User: What surface of the target does this binder cover?

Reply: The target comes from Parapedobacter and is a bacteriophage CI repressor helix-turn-helix domain-containing protein, or possibly one domain of it. The binder, a nanobody, covers parts of its helices, the neighboring loops and the C-terminal tail. All structures and binding effects here come from computation, not from measurement in a laboratory.

User: Here are the sequences, each numbered sequentially rather than by an antibody scheme.

Target: MQNDKGVEINQRFFYALDKLVSEGSLKSARAFCMENDYLVTNLSRLRKEPSREFPLHLLEALVKDYGVSGDWLLTGKGHIIKKSLYM

Starting binder: EVQLVESGGGLVQAGDSLRLSCTASGRTDNTYYAAWFRQAPGKEREFVSVIRLFSGKTDYADSVRGRFSISADSAKNTVYLQMNSLKPEDTAVYYCAVTTIGEKAYARIPGAYQHWGQGTQVTVSS

Co-folded model of the target and the binder:
């Protein structure tokens, strides 16, 4: 069970994921799950129960692969998307 | 609007090395992949190499794996393709392309790329 700060991080994860889908960077949450060896049903459970322990590799994937700022994800501060390594 | 300019092509002999450059300007959206494709006369455009721009992770077509290397220099807004041990079968027009689609499943697919350079000719004689 995660405390209030963990719940906030989970909520920011889903905000960022939903934003990426709405912008067309990802077709769906399912596509994200398939890329990261994670079950769609488990992701749905995390969305419904944000106090559950969140898998760190999903956080890493947003930061590493999709350019979500780690500072924003962990603290809510700053820009949600970092500058890319190219262009 | 993103504009891409390839350079570095030319005529070389089998076994030689060549480095292609792809310089970008005018970008307004997040770009997730930069890739090289090539097209030989009478053939379809085929995937050569790709780099995921946020992570630096690379991938290659089997025909070039171990001989070609893709890299990026963010300070110069440039992606490179280092081509070693060139063979006559590598003769083609080489195109760089970028996409705003971040899914790995589309990284090798020409139709997923929105912005393309005009191409640079590479000719490898035996």
């Amino acid at each position: 069970m995660q405390n209030d700060k963990g719940v906030e991080i989970n909520q920011r994860f889903f905000y960022a994921l939903d934003k990426l889908v709405s912008e067309g960077s990802l077709k769906s949450a399912r596509a994200f799950c398939m890329e990261n060896d994670y079950l769609v049903t488990n992701l749905s459970r995390l969305r419904k129960e944000p106090s559950r322990e969140f898998p760190l590799h999903l956080l890493e994937a947003l930061v590493k692969d999709y350019g979500v700022s780690g500072d924003w994800l962990l603290t809510g501060k700053g820009h949600i998307i970092k500058k890319s390594l190219y262009m | 609007e993103v504009q891409l300019v390839e350079s570095g092509g030319g005529l070389v002999q089998a076994g030689d090395s060549l480095r292609l450059s792809c310089t970008a300007s005018g970008r307004t959206d997040n770009t997730y992949y930069a890739a090289w494709f090539r097209q030989a006369p009478g053939k379809e455009r085929e995937f050569v190499s790709v780099i995921r721009l946020f992570s630096g992770k690379t991938d290659y077509a089997d025909s070039v794996r171990g001989r070609f290397s893709i890299s990026a220099d963010s300070a110069k807004n440039t992606v490179y393709l280092q081509m070693n041990s060139l063979k006559p079968e590598d003769t083609a027009v080489y195109y760089c392309a970028v996409t705003t689609i971040g899914e790995k499943a589309y990284a090798r697919i020409p139709g997923a790329y929105q912005h393309w350079g005009q191409g640079t000719q590479v000719t490898v004689s035996s």

Each mutant is compared with the reference, the best binder so far. What does Y32->S do?

Reply: Binder Y32, in CDR1, hydrogen-bonds to target S25 and packs against S25 and Y66. The mutant is expected to be a much weaker binder, with no reliable pose. Serine keeps a hydroxyl but probably cannot bridge those two target residues.

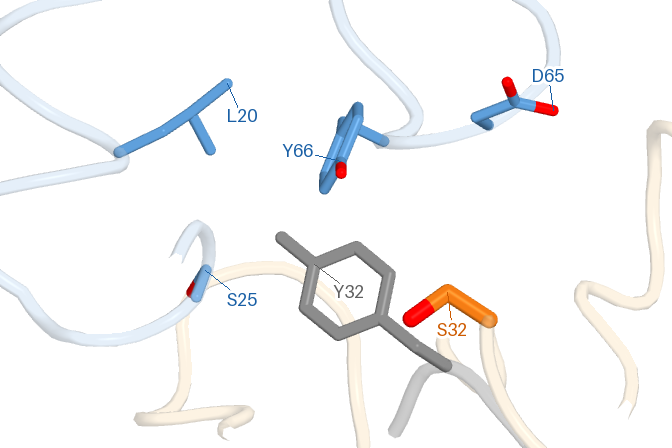
Y32->S near target S25 and Y66, with the old side chain gray, the new one orange and target residues blue. Only one of the repeated predictions is pictured each time, with dashes for its possible hydrogen bonds; the description keeps to bonds found in a majority of the models.

User: And K104->R, in CDR3?

Reply: Binder K104 lies against target E35 and hydrogen-bonds to it through its own backbone. The prediction is essentially level, so the reference stays. Arginine keeps both contacts and adds a hydrogen bond to the E35 backbone. Either long, positive side chain seems to suit this acidic neighbor.

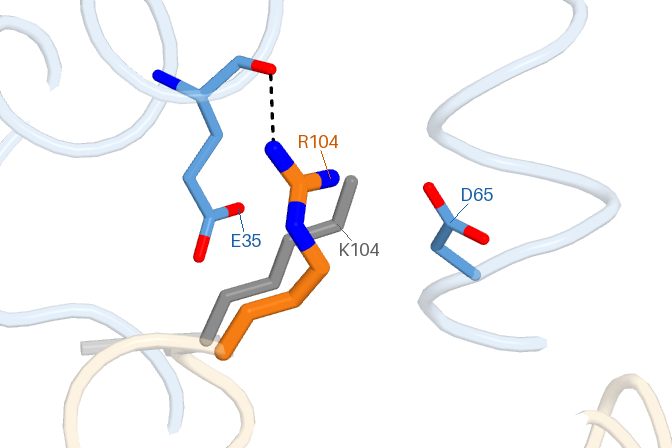
K104->R beside target E35 and D65.

User: What about Y32->R/G56->V/G102->A?

Reply: Besides replacing that tyrosine, this changes binder G56 in CDR2, which grazes target L85, and G102 in CDR3, whose backbone hydrogen-bonds to target S25 and Y66. The mutant comes out far behind in the prediction and cannot be placed confidently. Losing the tyrosine might suffice, but the edits cannot be separated.

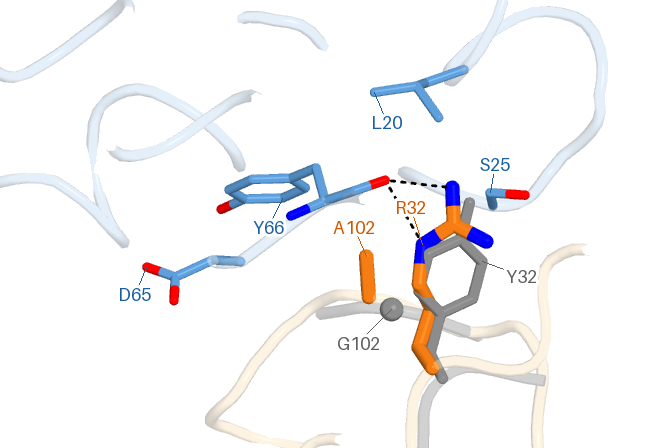
Y32->R and G102->A near target S25 and Y66.

User: How does V98->W fare?

Reply: Binder V98, at the base of CDR3, only brushes target Y86. The calculation strongly disfavors the mutant and finds no dependable pose. Tryptophan may be too bulky so close to the nanobody's core.

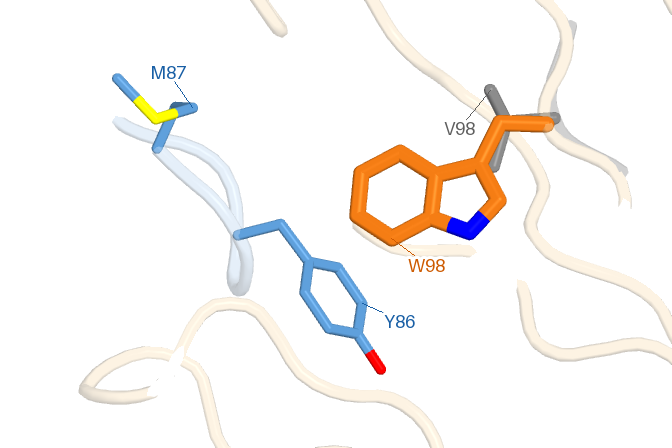
V98->W with target Y86 and M87.

User: And F54->M?

Reply: Binder F54, in CDR2, rests on target Y66, G67 and S84. This mutant is expected to be a far weaker binder, and its placement is uncertain. Methionine is also hydrophobic, but its flexible chain probably cannot replace a flat ring here.

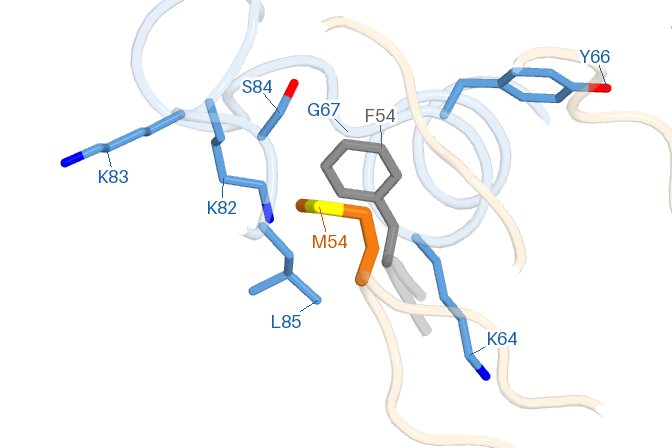
F54->M among target Y66, G67 and S84.

User: What happens with R52->H/S55->W/K104->Y?

Reply: In CDR2, binder R52 forms a salt bridge with target D65 and S55 touches target K64, while binder K104 lies on target E35. The mutant falls far behind in the prediction, without a convincing pose. Removing two positive charges near acidic residues could contribute, as could the added bulk.

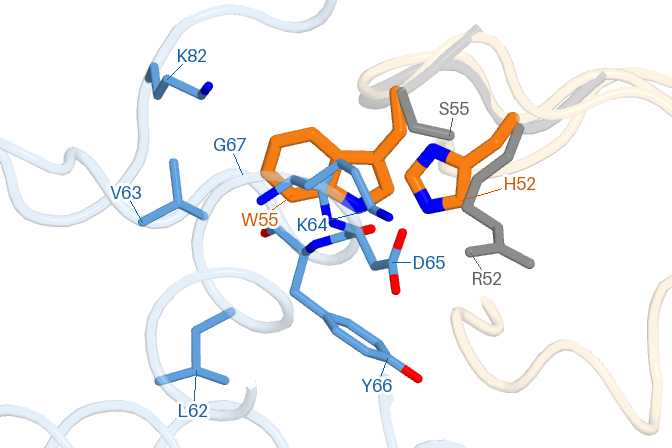
S55->W and R52->H near target K64 and D65, with the mutant laid onto the reference pose.

User: What about N30->V?

Reply: Binder N30, in CDR1, has only a glancing contact with target I81. The calculation favors this mutant, which becomes the reference. Valine makes no steady contact with the target, so direct contacts do not explain the gain.

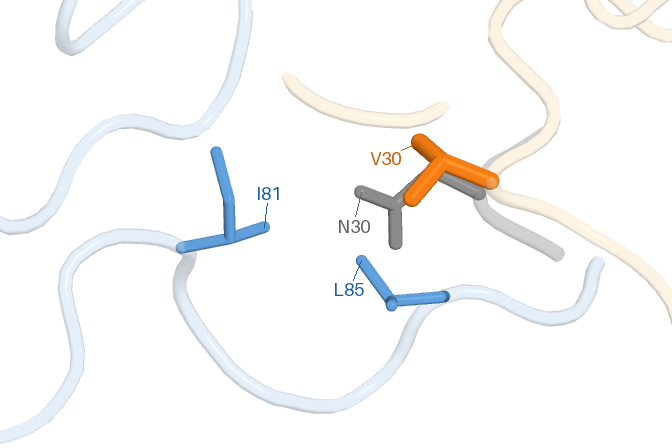
N30->V with target I81 and L85.

User: And E103->K?

Reply: Binder E103, in CDR3, packs against target L26, K27 and A31 and hydrogen-bonds to the K27 backbone. The mutant is expected to be a much weaker binder, with no settled pose. Lysine probably cannot accept that hydrogen bond, and it brings a positive charge toward target K27.

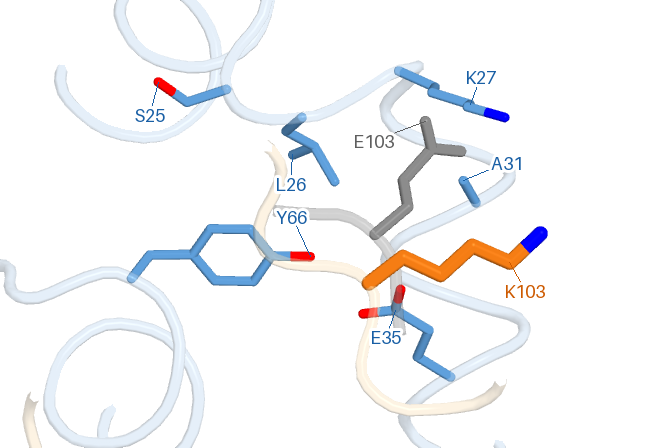
E103->K near target L26, K27 and A31.

User: How about V98->L?

Reply: In the current reference, binder V98 packs against target M87. The mutant comes out ahead in the prediction, so L98 is carried forward with V30. Leucine has no persistent target contact in this model. It may fill space at the loop's base without tryptophan's bulk, though the contacts leave the reason open.

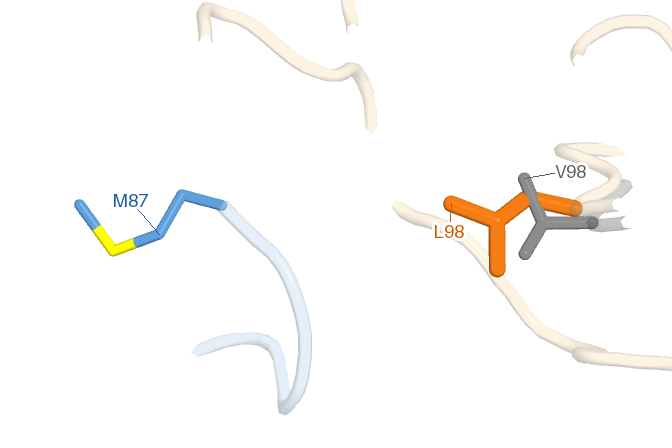
V98->L with target M87.

User: What does T28->I/Y32->W/L53->I do?

Reply: Binder T28, in CDR1, skims target Y86 and M87, Y32 spans target S25 and Y66, and L53, in CDR2, packs on target L85 and Y86. The calculation heavily disfavors the combination and gives no trustworthy pose. Tryptophan is aromatic but lacks tyrosine's hydroxyl, which is one possible cause among the three edits.

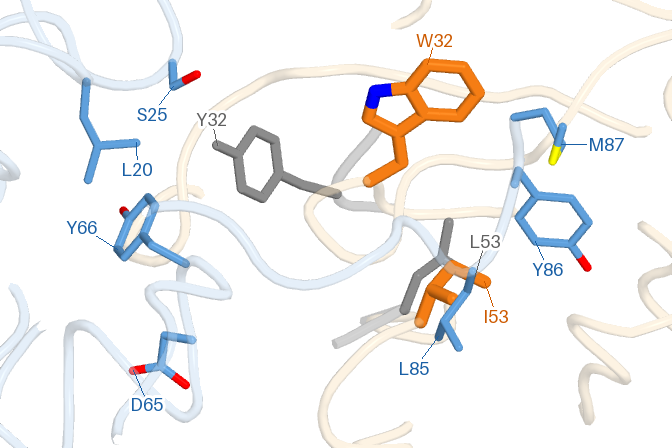
Y32->W and L53->I near target S25, Y66, L85 and Y86, with the mutant laid onto the reference pose.

User: And G102->W?

Reply: Binder G102 lies close enough for its backbone to bond with target S25 and Y66. The mutant lands far behind in the prediction, with no clear placement. A large ring probably prevents that close approach.

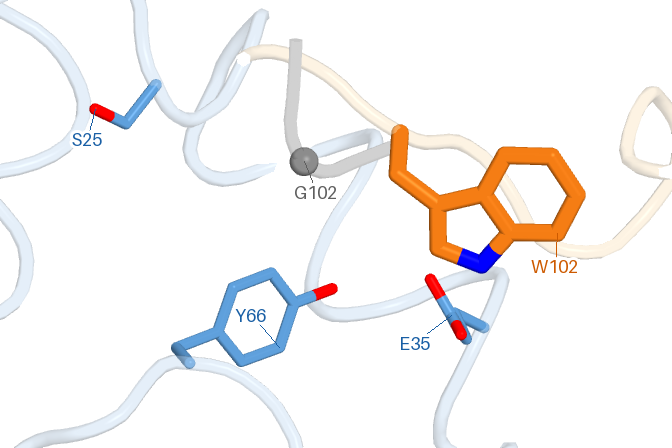
G102->W with target S25, E35 and Y66.

User: What about A34->V/F54->Y/E103->D?

Reply: Binder A34, in CDR1, has no steady target contact in this reference. F54 rests on target Y66 and G67, and E103 packs on target L26, K27 and A31, with a backbone bond to S25. The mutant is expected to be a stronger binder and becomes the reference.

Binder V34 now packs on target Y86. Y54 keeps the ring contacts, reaches target K82 and S84, and hydrogen-bonds to the K82 backbone, plausibly through its hydroxyl. D103 bonds to the target K27 backbone, though it sits near the like charge of target E35.

The target's tail also settles differently. Its Y86 and M87 gain hydrogen bonds with binder C22, R27 and T28, while binder L53, S74 and V79 lose some packing on it. No single edit can take the credit.

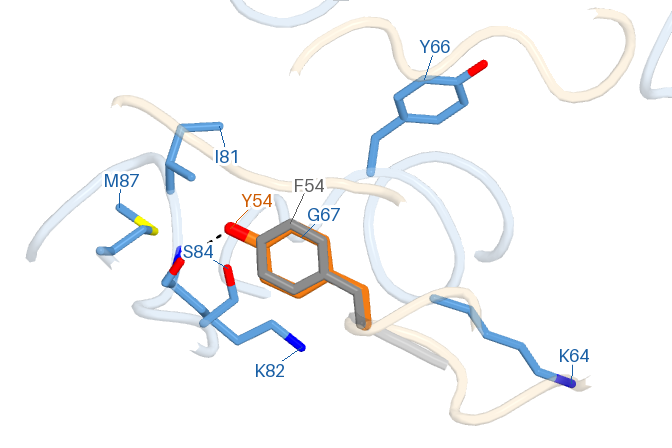
F54->Y among target Y66, G67, K82 and S84.

User: And Y54->R?

Reply: Binder Y54 covers target Y66, G67, K82 and S84 and bonds to the K82 backbone. The mutant is sharply disfavored by the calculation, and no reliable pose emerges. As with methionine, the aromatic ring is gone, and nearby target lysines may also repel arginine.

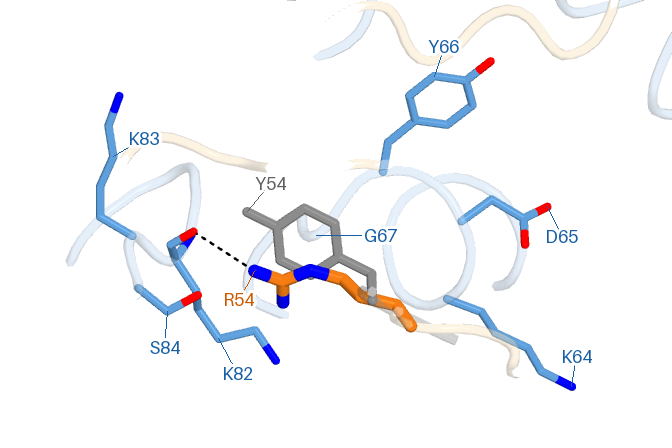
Y54->R near target K64, Y66, K82 and S84.

User: What does G102->S do?

Reply: It replaces the binder glycine whose backbone bonds to target S25 and Y66. The mutant comes out behind in the prediction, though less severely than with tryptophan. Serine keeps the S25 bond and adds another, but only packs against Y66. Binder Y32 loses its packing on target S25, and binder K104 its packing on target D65. Despite some new contacts elsewhere, even a small side chain seems to disturb the fit.

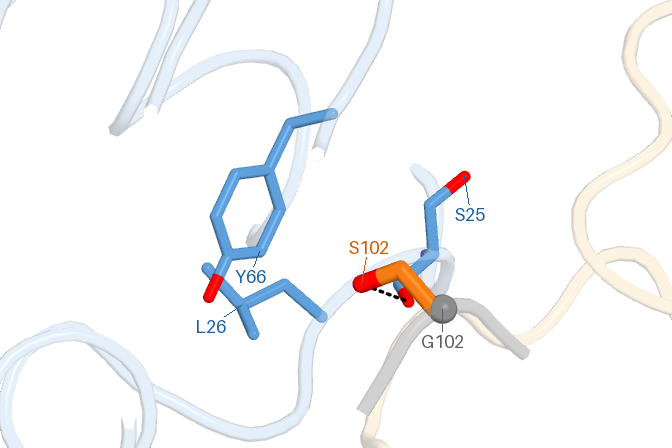
G102->S with target S25, L26 and Y66.

User: How does D29->N/Y32->D/L53->Y fare?

Reply: Binder D29, in CDR1, lightly touches target M87, Y32 sits on target S25 and Y66, and L53 packs on target L85. The mutant is expected to be a far weaker binder, with its pose unresolved. This fits the other losses of Y32, though the accompanying edits may matter too.

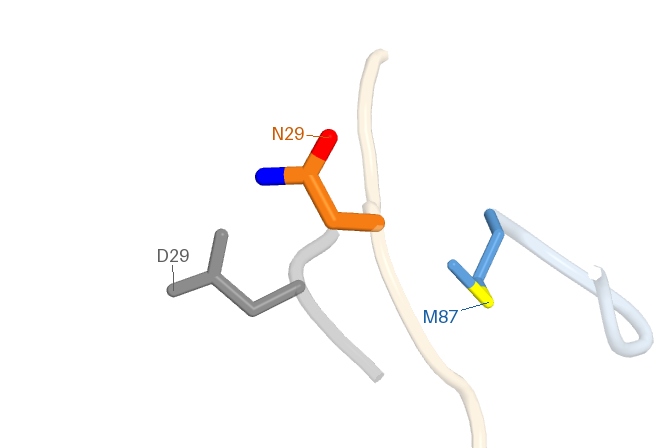
D29->N near target M87, with the mutant laid onto the reference pose.

User: And Y32->I/Y54->H/L98->P?

Reply: Both binder tyrosines pack on target Y66, and binder L98 now contacts target Y86. The calculation strongly disfavors the mutant and cannot position it reliably. Both tyrosine rings are replaced and proline may distort the strand entering CDR3, so there are several possible causes.

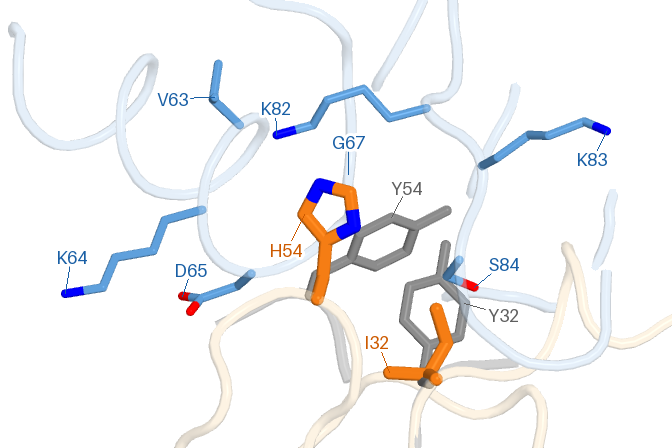
Y54->H and Y32->I near target D65, G67 and K82, with the mutant laid onto the reference pose.

User: What about R27->A/L53->F/G102->F?

Reply: Binder R27, in CDR1, packs on target M87 and bonds to its backbone. L53 touches target L85, and G102 bonds to target S25 and Y66. The mutant comes out far behind in the prediction, lacking a credible pose. Crowding at binder position 102 would match the earlier results, but is not isolated here.

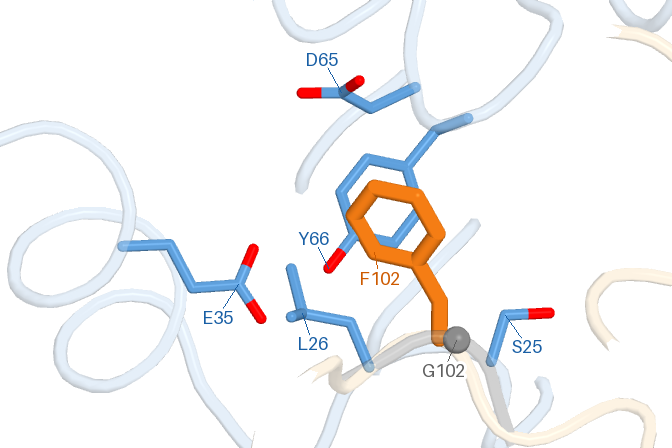
G102->F near target S25 and Y66, with the mutant laid onto the reference pose.

User: And D103->F?

Reply: Binder D103 packs on target L26 and K27 and bonds to the K27 backbone, close to the acidic E35. The mutant is expected to be a much weaker binder. Phenylalanine packs on target A31 and E35 instead, without that bond. Binder C22 and R27 lose their hold on the target's tail, although other contacts appear, including a salt bridge from binder R52 to target D65. Keeping a hydrogen-bond acceptor here seems to matter more than relieving the like charge.

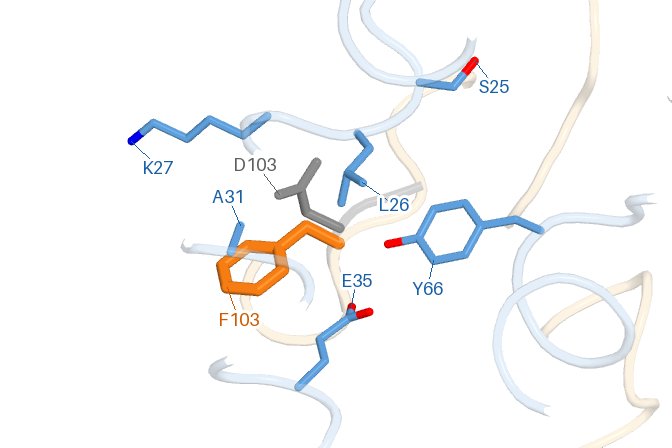
D103->F among target K27, A31 and E35.

User: What happens with R52->N?

Reply: In this reference, binder R52 packs on target D65 and bonds to its backbone. The calculation disfavors the mutant by a wide margin. Asparagine keeps the bond but not the packing. Binder K57 gains a salt bridge to target D65, while binder K104 loses its own, along with its packing on D65 and E35. Arginine's length and charge may help organize this acidic patch.

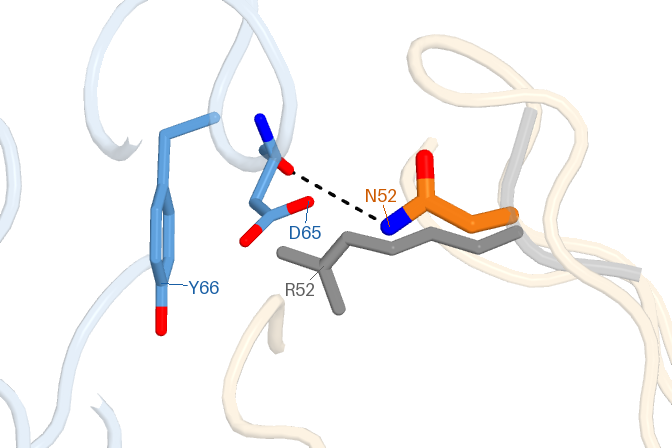
R52->N with target D65 and Y66.

User: Which design is best overall?

Reply: It is the reference carrying N30->V/A34->V/F54->Y/V98->L/E103->D. It comes out far ahead of the starting binder in the prediction, with a confidently modelled interface.

Final binder: EVQLVESGGGLVQAGDSLRLSCTASGRTDVTYYVAWFRQAPGKEREFVSVIRLYSGKTDYADSVRGRFSISADSAKNTVYLQMNSLKPEDTAVYYCALTTIGDKAYARIPGAYQHWGQGTQVTVSS

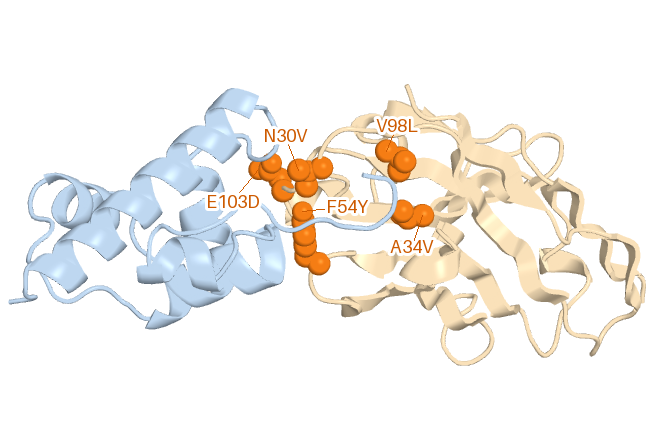
The final complex, with the target pale blue, the binder pale orange and the side chains that differ from the start as orange spheres.

User: So what does this target want from a binder?

Reply: Around target S25 and Y66, the predictions favor tyrosine at binder position 32 and glycine at 102, which allows close backbone bonding. They favor an aromatic ring at binder 54, where tyrosine also reaches the target K82 backbone, and an acidic side chain at binder 103 to bond with the target K27 backbone. Target D65 and E35 suit long, positive side chains: arginine at binder 52 and lysine or arginine at 104.

The target's tail suits moderately sized hydrophobic residues. In the final model, binder V30 packs on target M87, and binder V34 and L98 on target Y86, supported by hydrogen bonds from CDR1 and the framework. V34, Y54 and D103 are favored only as a group.

The predictions argue against replacing binder Y32, adding a side chain at 102, losing the ring at 54, shortening R52 to asparagine, or placing tryptophan at 98 or lysine or phenylalanine at 103.